Designing a minibinder against a bacterial B3/B4 tRNA-binding domain

The chemical problem at this site was its mixed character. The target, a bacterial B3/B4 tRNA-binding domain-containing protein, offered hydrophobic side chains alongside polar loops rich in arginine and lysine. A small binder had to cover the greasy parts, provide partners for the polar ones and still hold its own fold. No binding was ever measured, so every structure and outcome here came from computational prediction.

Target sequence: MRLAEDVRPVLCVGLAAIDGIVVETGDSVRPEIVIRTAALRELYGGLLPSEIAPLQEARTLYKSVGIQPTRTRPSSEALLRRILKGGELYAINNAVDVCNLASLEFLLPIGLYDLSRIRGDVTFRLGRAGEEYPGIRKGPVHLTGRLGLFDDEGPFGSPTSDSLRTAVTGDTDSLLVAVMATSSYPRARMREHVARFVDLTTTHCGGRAPCTGLLHTSRDSRSSD

Starting binder: MTVQEILQIYGLTFANLNDGYNEWLDEQNGGNSDDEDPKDDLAVFDKFLEDLAKELEEELEAQ

Co-folded model of the target and the binder:
Amino acid sequence: MRLAEDVRPVLCVGLAAIDGIVVETGDSVRPEIVIRTAALRELYGGLLPSEIAPLQEARTLYKSVGIQPTRTRPSSEALLRRILKGGELYAINNAVDVCNLASLEFLLPIGLYDLSRIRGDVTFRLGRAGEEYPGIRKGPVHLTGRLGLFDDEGPFGSPTSDSLRTAVTGDTDSLLVAVMATSSYPRARMREHVARFVDLTTTHCGGRAPCTGLLHTSRDSRSSD
Amino acid sequence: MTVQEILQIYGLTFANLNDGYNEWLDEQNGGNSDDEDPKDDLAVFDKFLEDLAKELEEELEAQ
């Protein structure tokens, strides 16, 4: 796992590999989602999106990695806005529902990938001209000049969209999780997010996280590694 | 099948739904840049989910 030079100055990633999970259809995460959405409505209800300071982090990240947040709204922001209007989430499965809950809690983009479908080392970098991958809807996800996640088989994810190749399914037993923020995001807070995601996953899906960490610029002396 | 049942079969995160929704909105508007008001309309998003679920159900039946 590494940050390429074109994104290292602007990107901080919180990572977890979680294995031994069981994906189950149902609504086991719903009670926590209800509590969290009620708390968010209390905290931010009646505010305009411009008045919700935590939304700026994902917007700044998007701009820094080639995505216009006014054209492609961060999914965490879109989800919060829907919750504040009284919308609800469908219960999908425990793993997906944990990811959606964490997205609301962190207000950051989160990639959720079937780790068994990833081949070799993962690089975070900007896409070169013409690079793309099949998305969930019909059209490809175009990565020219935009942040993507690349393995030995090519691109498989981005802050906006997952690929069919690495999608979580009912058969998934291991996850790679990527929480994405700007390089200025407090590292202690990113570590808390990773720990929270692992806790949510192990509580609702089982398993354990043998590997967690951060990828960030090493410009801070004595903070590398 | 219900929208929920189809979404459960495909296991889509909200990020994936949001990405599809933005693309679907562009198709409805003839590819124009979206403003923020239509994106936040709950009924419009529900319509998108119904259209998506119907499309995905047809793909399942074609297999």

The binder had 63 residues and three helices. Its first helix lay against the target's Tyr90 and Ile92, while its Phe14 sat among the target's Ser75, Ala78, Leu79 and Arg82. Acidic binder residues paired with the target's Arg73, Arg81 and Arg137. Each variant was made from, and compared with, the best design so far, called the incumbent. Mutated positions always belong to the binder.

1. Mutating glycine 11 to alanine, in the loop after the first helix, was predicted to be harmless. Gly11 had only grazed the target's Ile92, Asn93, Val96 and Val168, and alanine stayed similarly distant from the first three. There appeared to be room for a methyl group, but little for it to grip. The starting design remained the incumbent.

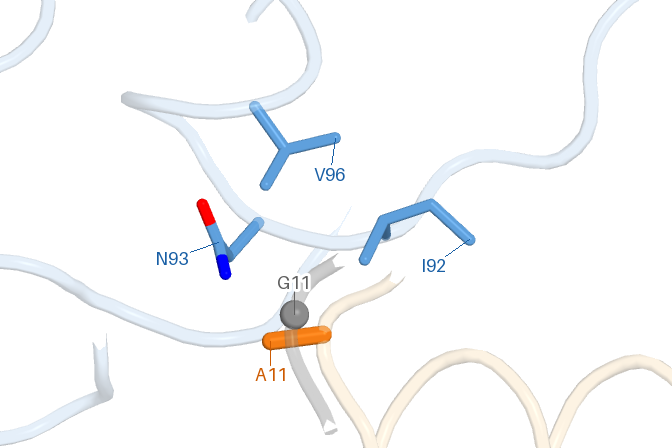
Glycine 11 to alanine near Ile92, Asn93 and Val96, with the old side chain in gray, the new one in orange and target residues in blue. Only one of the repeated predictions is pictured each time, with dashes for its possible hydrogen bonds; the description keeps to bonds found in a majority of the models.

2. Valine 3 to leucine with leucine 7 to threonine, both in the first helix, gave a large predicted loss. Val3 had rested on the target's Tyr90, and Leu7 on Tyr90 and Ile92, but the variant could not be placed reliably on the target. A small, polar threonine plausibly covered this hydrophobic patch poorly, although the mutation at position 3 may have contributed. Neither was kept.

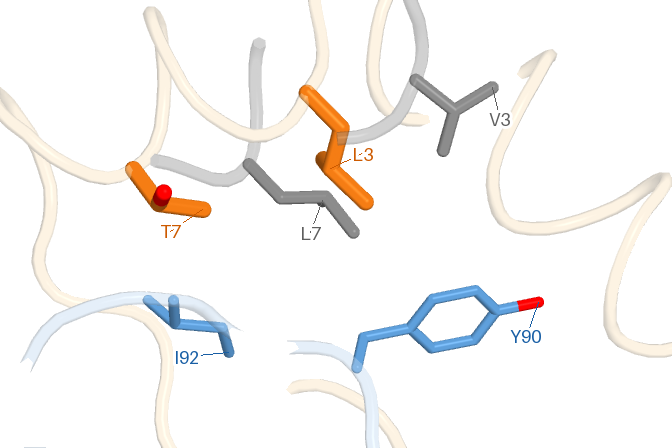
Leucine 7 to threonine and valine 3 to leucine, with the target's Tyr90 and Ile92.

3. Aspartate 37 to glutamate, in the long loop, and glutamate 59 to arginine, in the third helix, were together predicted to strengthen binding. Position 37 had no lasting target contact before or after. Glu59 had none either, whereas Arg59 hydrogen bonded to the backbone of the target's Ile136 and Arg137. Arginine's long reach and hydrogen bond donors suit exposed carbonyls, which offered a likely explanation, though it was never tested alone. Both mutations entered the incumbent.

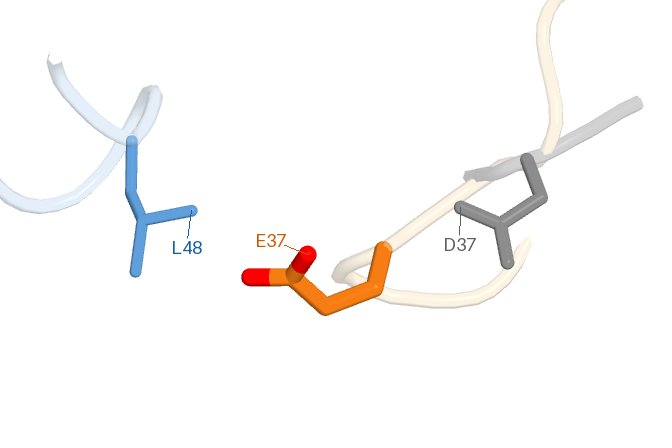
Aspartate 37 to glutamate, with the old binder laid onto the new pose and the target's Leu48 drawn.

4. Combining glutamine 4 to tryptophan in the first helix with aspartate 41 to tyrosine in the long loop was predicted to be harmful. Trp4 still touched the target's Tyr90 but lacked glutamine's hydrogen bond to the Ala91 backbone. Tyr41 lay against the target's Arg82 and Lys85, where aspartate had only brushed Lys85. Meanwhile, the binder's Val3 and Leu7 lost their hydrophobic contacts, suggesting that the added bulk displaced the first helix. The pair was discarded.

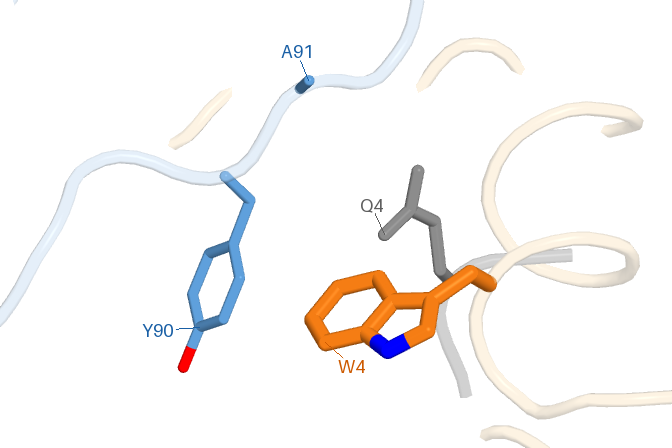
Glutamine 4 to tryptophan beside the target's Tyr90 and Ala91.

5. On its own, asparagine 16 to tyrosine in the second helix was predicted to destabilize the complex. Asn16 had touched the target's Ile136 and hydrogen bonded to Ser161 and the Asp162 backbone. Tyrosine gave up those bonds, instead bonding to the Ile136 backbone and leaning on Ile136 and Asp162. A compact amide seemed to suit this polar loop better than a ring, and Asn16 stayed.

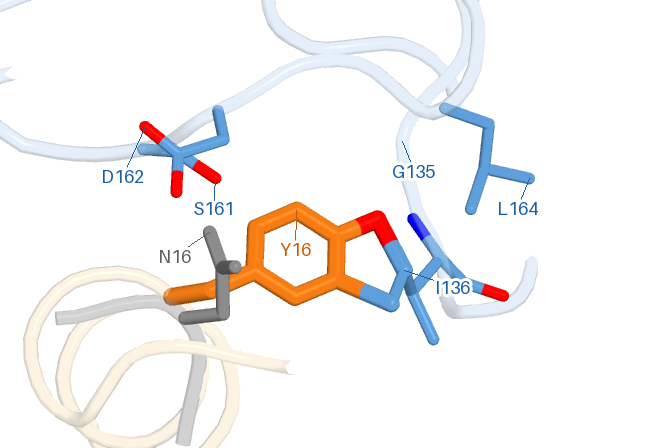
Asparagine 16 to tyrosine among the target's Gly135, Ile136, Ser161, Asp162 and Leu164.

6. Glutamine 8 to arginine in the first helix, paired with aspartate 19 to serine in the second, produced neither a predicted gain nor a loss. Arg8 preserved glutamine's contacts with the target's Thr25, Ile92 and Ala91, and added backbone hydrogen bonds to Gly26 and Ile92. The shorter Ser19 largely withdrew from the target's Ser161. The effects may have cancelled, or both may have been small. The incumbent stood.

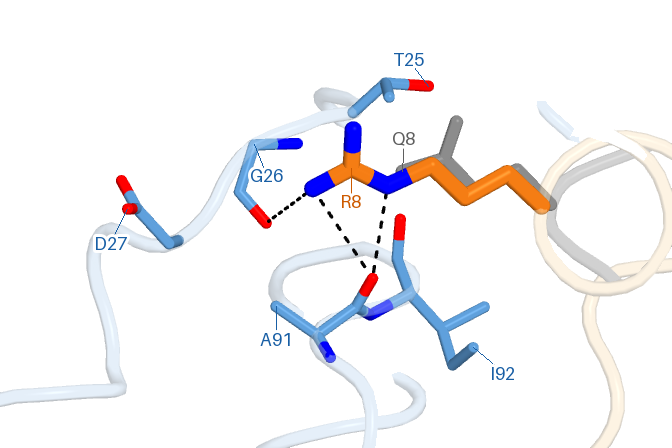
Glutamine 8 to arginine with the target's Thr25, Gly26, Asp27, Ala91 and Ile92.

7. Removing a charge from the second helix, by mutating glutamate 23 to glutamine, was predicted to leave binding about the same. Glu23 had formed a salt bridge with the target's Arg137 and hydrogen bonds to the backbone of Lys138 and Gly139. Glutamine retained only a hydrogen bond to Arg137. This charge looked dispensable, perhaps because other binder acids lay nearby, but the mutation was not adopted.

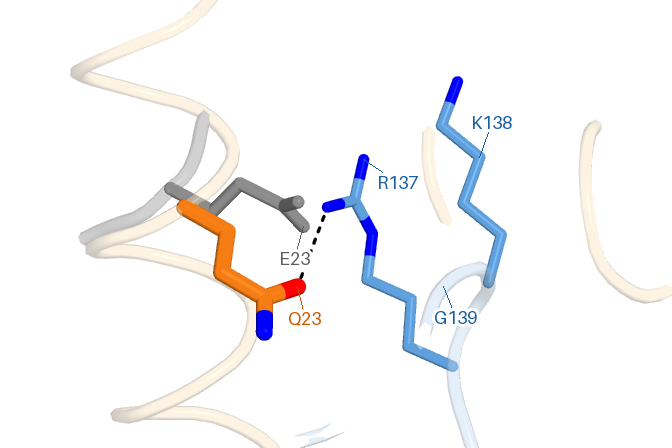
Glutamate 23 to glutamine next to the target's Arg137, Lys138 and Gly139.

8. Phenylalanine 48 to serine, in the third helix, was predicted to weaken binding severely. Both side chains made only glancing contact with the target's Arg137, so direct contacts did not explain the result. The ring may have supported the binder's own core. Consistent with that, Asn16, Asn18 and Asp19 in the second helix lost contacts with the target's Ser161 or Ser75. Phe48 was retained.

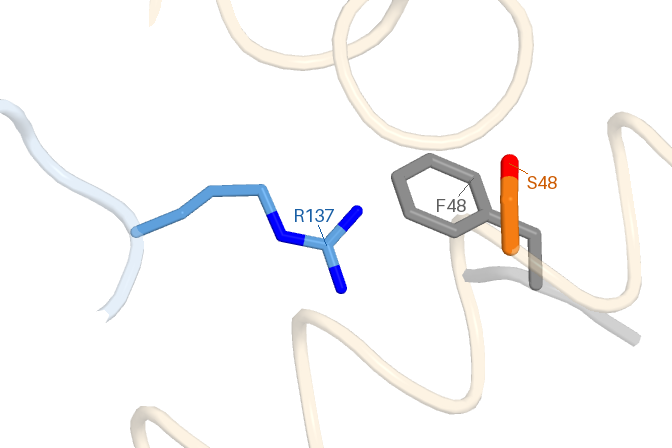
Phenylalanine 48 to serine, shown with the target's Arg137.

9. For glutamine 8 to leucine in the first helix plus leucine 49 to phenylalanine in the third, the predicted loss was large. No trustworthy bound arrangement emerged. Leucine could not supply Gln8's hydrogen bond to the target's Ala91 backbone, and a ring at position 49 may have crowded the spot where Leu49 had met the target's Tyr90. Either could have been responsible, and both were dropped.

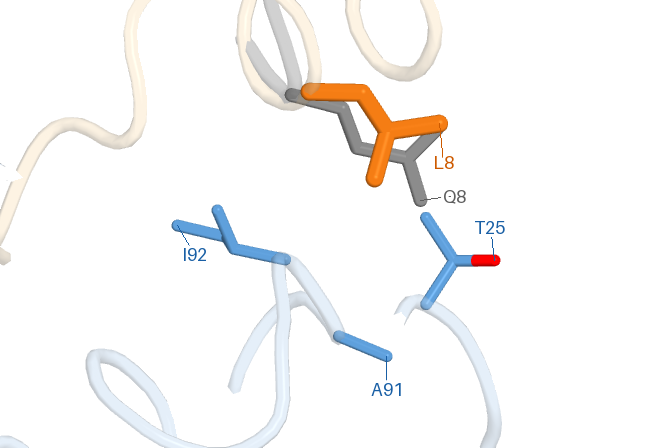
Glutamine 8 to leucine near the target's Thr25, Ala91 and Ile92.

10. Lysine 39 to proline, in the long loop, was predicted to be helpful. Lys39 had no persistent target contact in the incumbent, and proline merely skimmed the target's Arg73. A few contacts even disappeared, including the salt bridge from the binder's Asp40 to Arg73. Proline may instead have stiffened the loop, or helped by removing a positive charge near a basic surface. This variant became the incumbent.

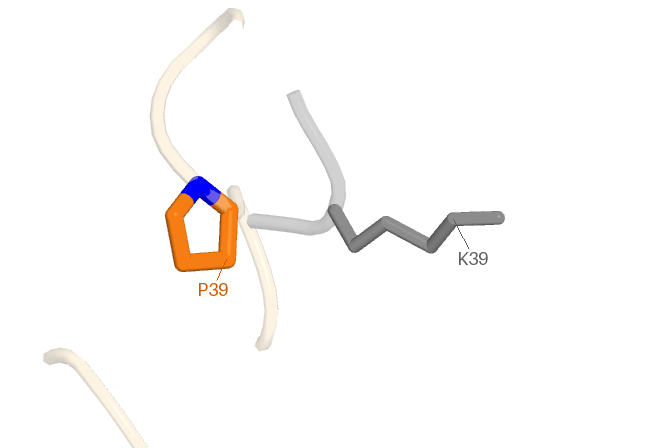
Lysine 39 to proline, with the old binder laid onto the new pose and no target residue close enough to draw.

11. Leucine 7 to phenylalanine in the first helix, together with glycine 11 to serine in the following loop, was predicted to stabilize the complex. Phe7 kept leucine's contact with the target's Tyr90 but not with Ile92. Ser11 hydrogen bonded to the target's Asn93 and nestled against Thr169, where glycine had made little contact. Since alanine had changed little here, the hydroxyl was a plausible contributor, as was aromatic packing by Phe7. Both were carried forward, their effects unseparated.

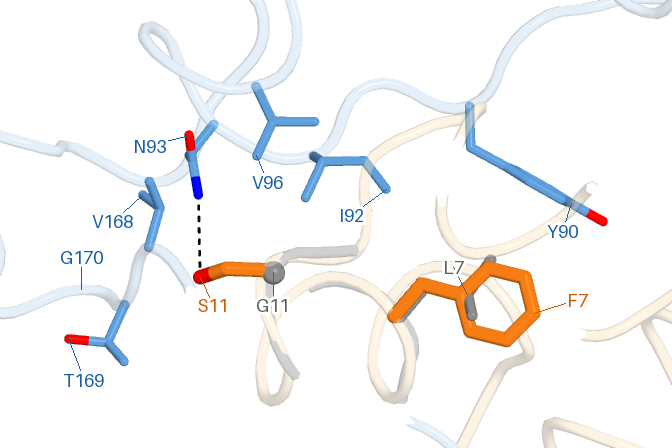
Glycine 11 to serine and leucine 7 to phenylalanine, with the target's Tyr90, Ile92, Asn93, Val96, Val168, Thr169 and Gly170.

12. Next came serine 11 to lysine in that loop and aspartate 46 to tyrosine in the third helix, a pair predicted to be very harmful. The binder no longer had a dependable position on the target. Lysine may have been too long for the niche by the target's Asn93 and Thr169, while tyrosine could not reproduce Asp46's salt bridge to the target's Arg82. The incumbent was unchanged.

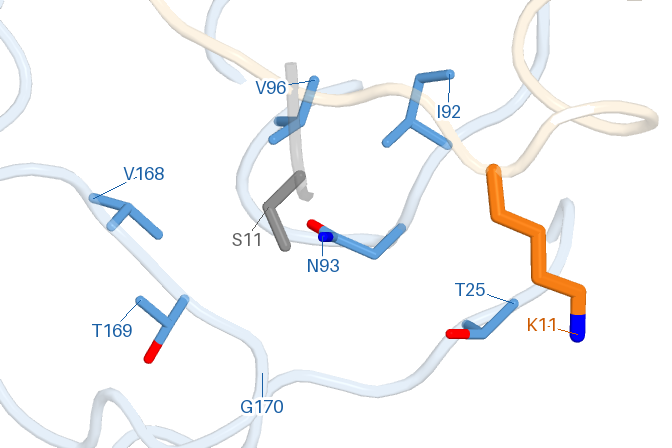
Serine 11 to lysine, with the variant laid onto the earlier pose among the target's Thr25, Ile92, Asn93, Val96, Val168, Thr169 and Gly170.

13. Lengthening aspartate 19 to glutamate in the second helix was predicted to be harmless. Asp19's hydrogen bond to the target's Ser161 disappeared, but glutamate still touched that residue and also reached Val141. Like the earlier serine variant, this suggested a tolerant position. With no clear gain, Asp19 stayed.

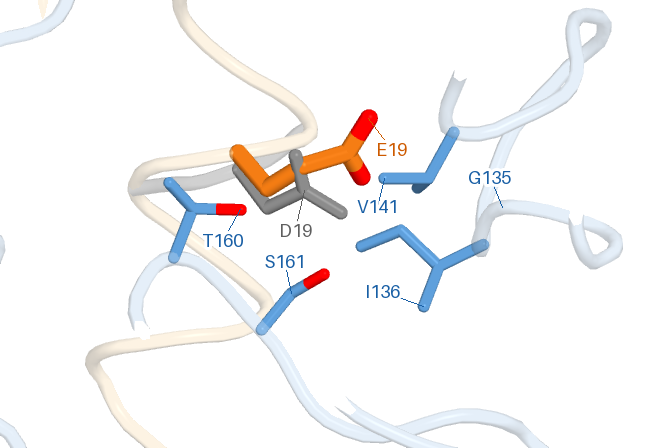
Aspartate 19 to glutamate with the target's Gly135, Ile136, Val141, Thr160 and Ser161.

14. Glutamine 8 to valine in the first helix and asparagine 16 to phenylalanine in the second amounted to a predicted loss. Val8 still touched the target's Thr25 and Ile92 but could not hydrogen bond to Ala91. Phe16 traded a hydrogen bond to the target's Asp162 for packing against Ile136, Asp162, Ser163 and Leu164. As with tyrosine at position 16, extra packing apparently failed to replace polar bonding, though Val8 may have shared the blame. Neither was kept.

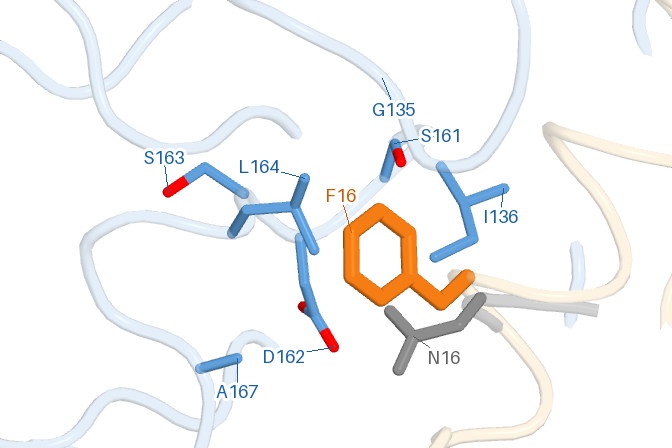
Asparagine 16 to phenylalanine amid the target's Gly135, Ile136, Ser161, Asp162, Ser163, Leu164 and Ala167.

15. In the long loop, proline 38 to serine was predicted to weaken binding. Pro38 had pressed against the target's Arg71 and Arg73, with its backbone hydrogen bonded to Arg73. Serine only grazed the target's Lys85, and the binder's neighboring Glu37 lost its hold on Thr70 and Arg73. Proline's rigid ring had probably kept this stretch in position, and it was retained.

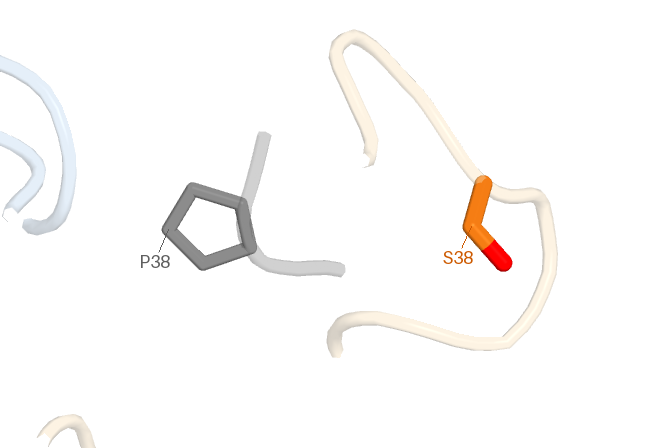
Proline 38 to serine, with the old binder laid onto the new pose and no target residue near enough to show.

16. Phenylalanine 7 to tryptophan in the first helix, with phenylalanine 45 to tyrosine in the third, was predicted to destabilize the complex greatly. Trp7 touched the target's Ile92 as well as Tyr90, and position 45 remained at the fringe of the target's Arg82. These contacts did not account for the loss. A larger ring or a buried hydroxyl may have strained the binder, whose Glu37 and Pro38 also lost packing contacts. Both mutations were rejected.

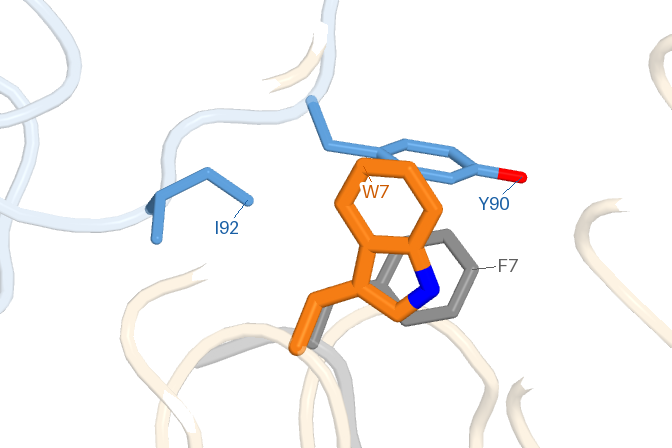
Phenylalanine 7 to tryptophan against the target's Tyr90 and Ile92.

The best design overall was variant 11, which carried Phe7, Ser11, Glu37, Pro39 and Arg59. It showed a large predicted gain over the start, with a confidently modelled interface.

Final binder: MTVQEIFQIYSLTFANLNDGYNEWLDEQNGGNSDDEEPPDDLAVFDKFLEDLAKELEERLEAQ

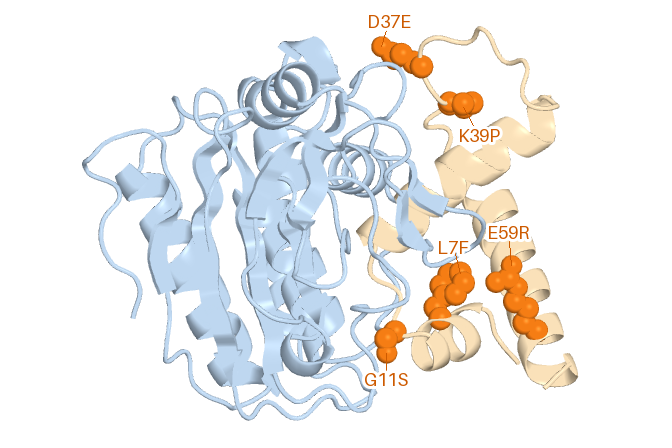
The whole final complex, with the target in pale blue, the binder in pale orange and side chains that differ from the start as orange spheres.

Against this target, the predictions favored hydrophobic cover for its Tyr90, supplied by the binder's Val3 and Phe7. The binder's Phe14 anchored the patch around the target's Ala78, Leu79 and Leu89, although it was never varied. Polar sites appeared to prefer fitted hydrogen bonding groups: glutamine or arginine at binder position 8 for the Ala91 backbone, serine at 11 for Asn93, asparagine at 16 for Asp162, and arginine at 59 for the Arg137 backbone. Binder acids at 26, 27, 37, 40, 46 and 55 met the target's basic residues, while positions 19 and 23 tolerated modest changes.

The predictions also favored residues that probably held the binder in shape, namely Pro38, Pro39 and Phe48. The clearest things to avoid were tyrosine at 16 and serine at 38 or 48. Paired mutations further cautioned against nonpolar residues at 8, threonine or tryptophan at 7, lysine at 11, and adding bulky rings simply to touch more of the target.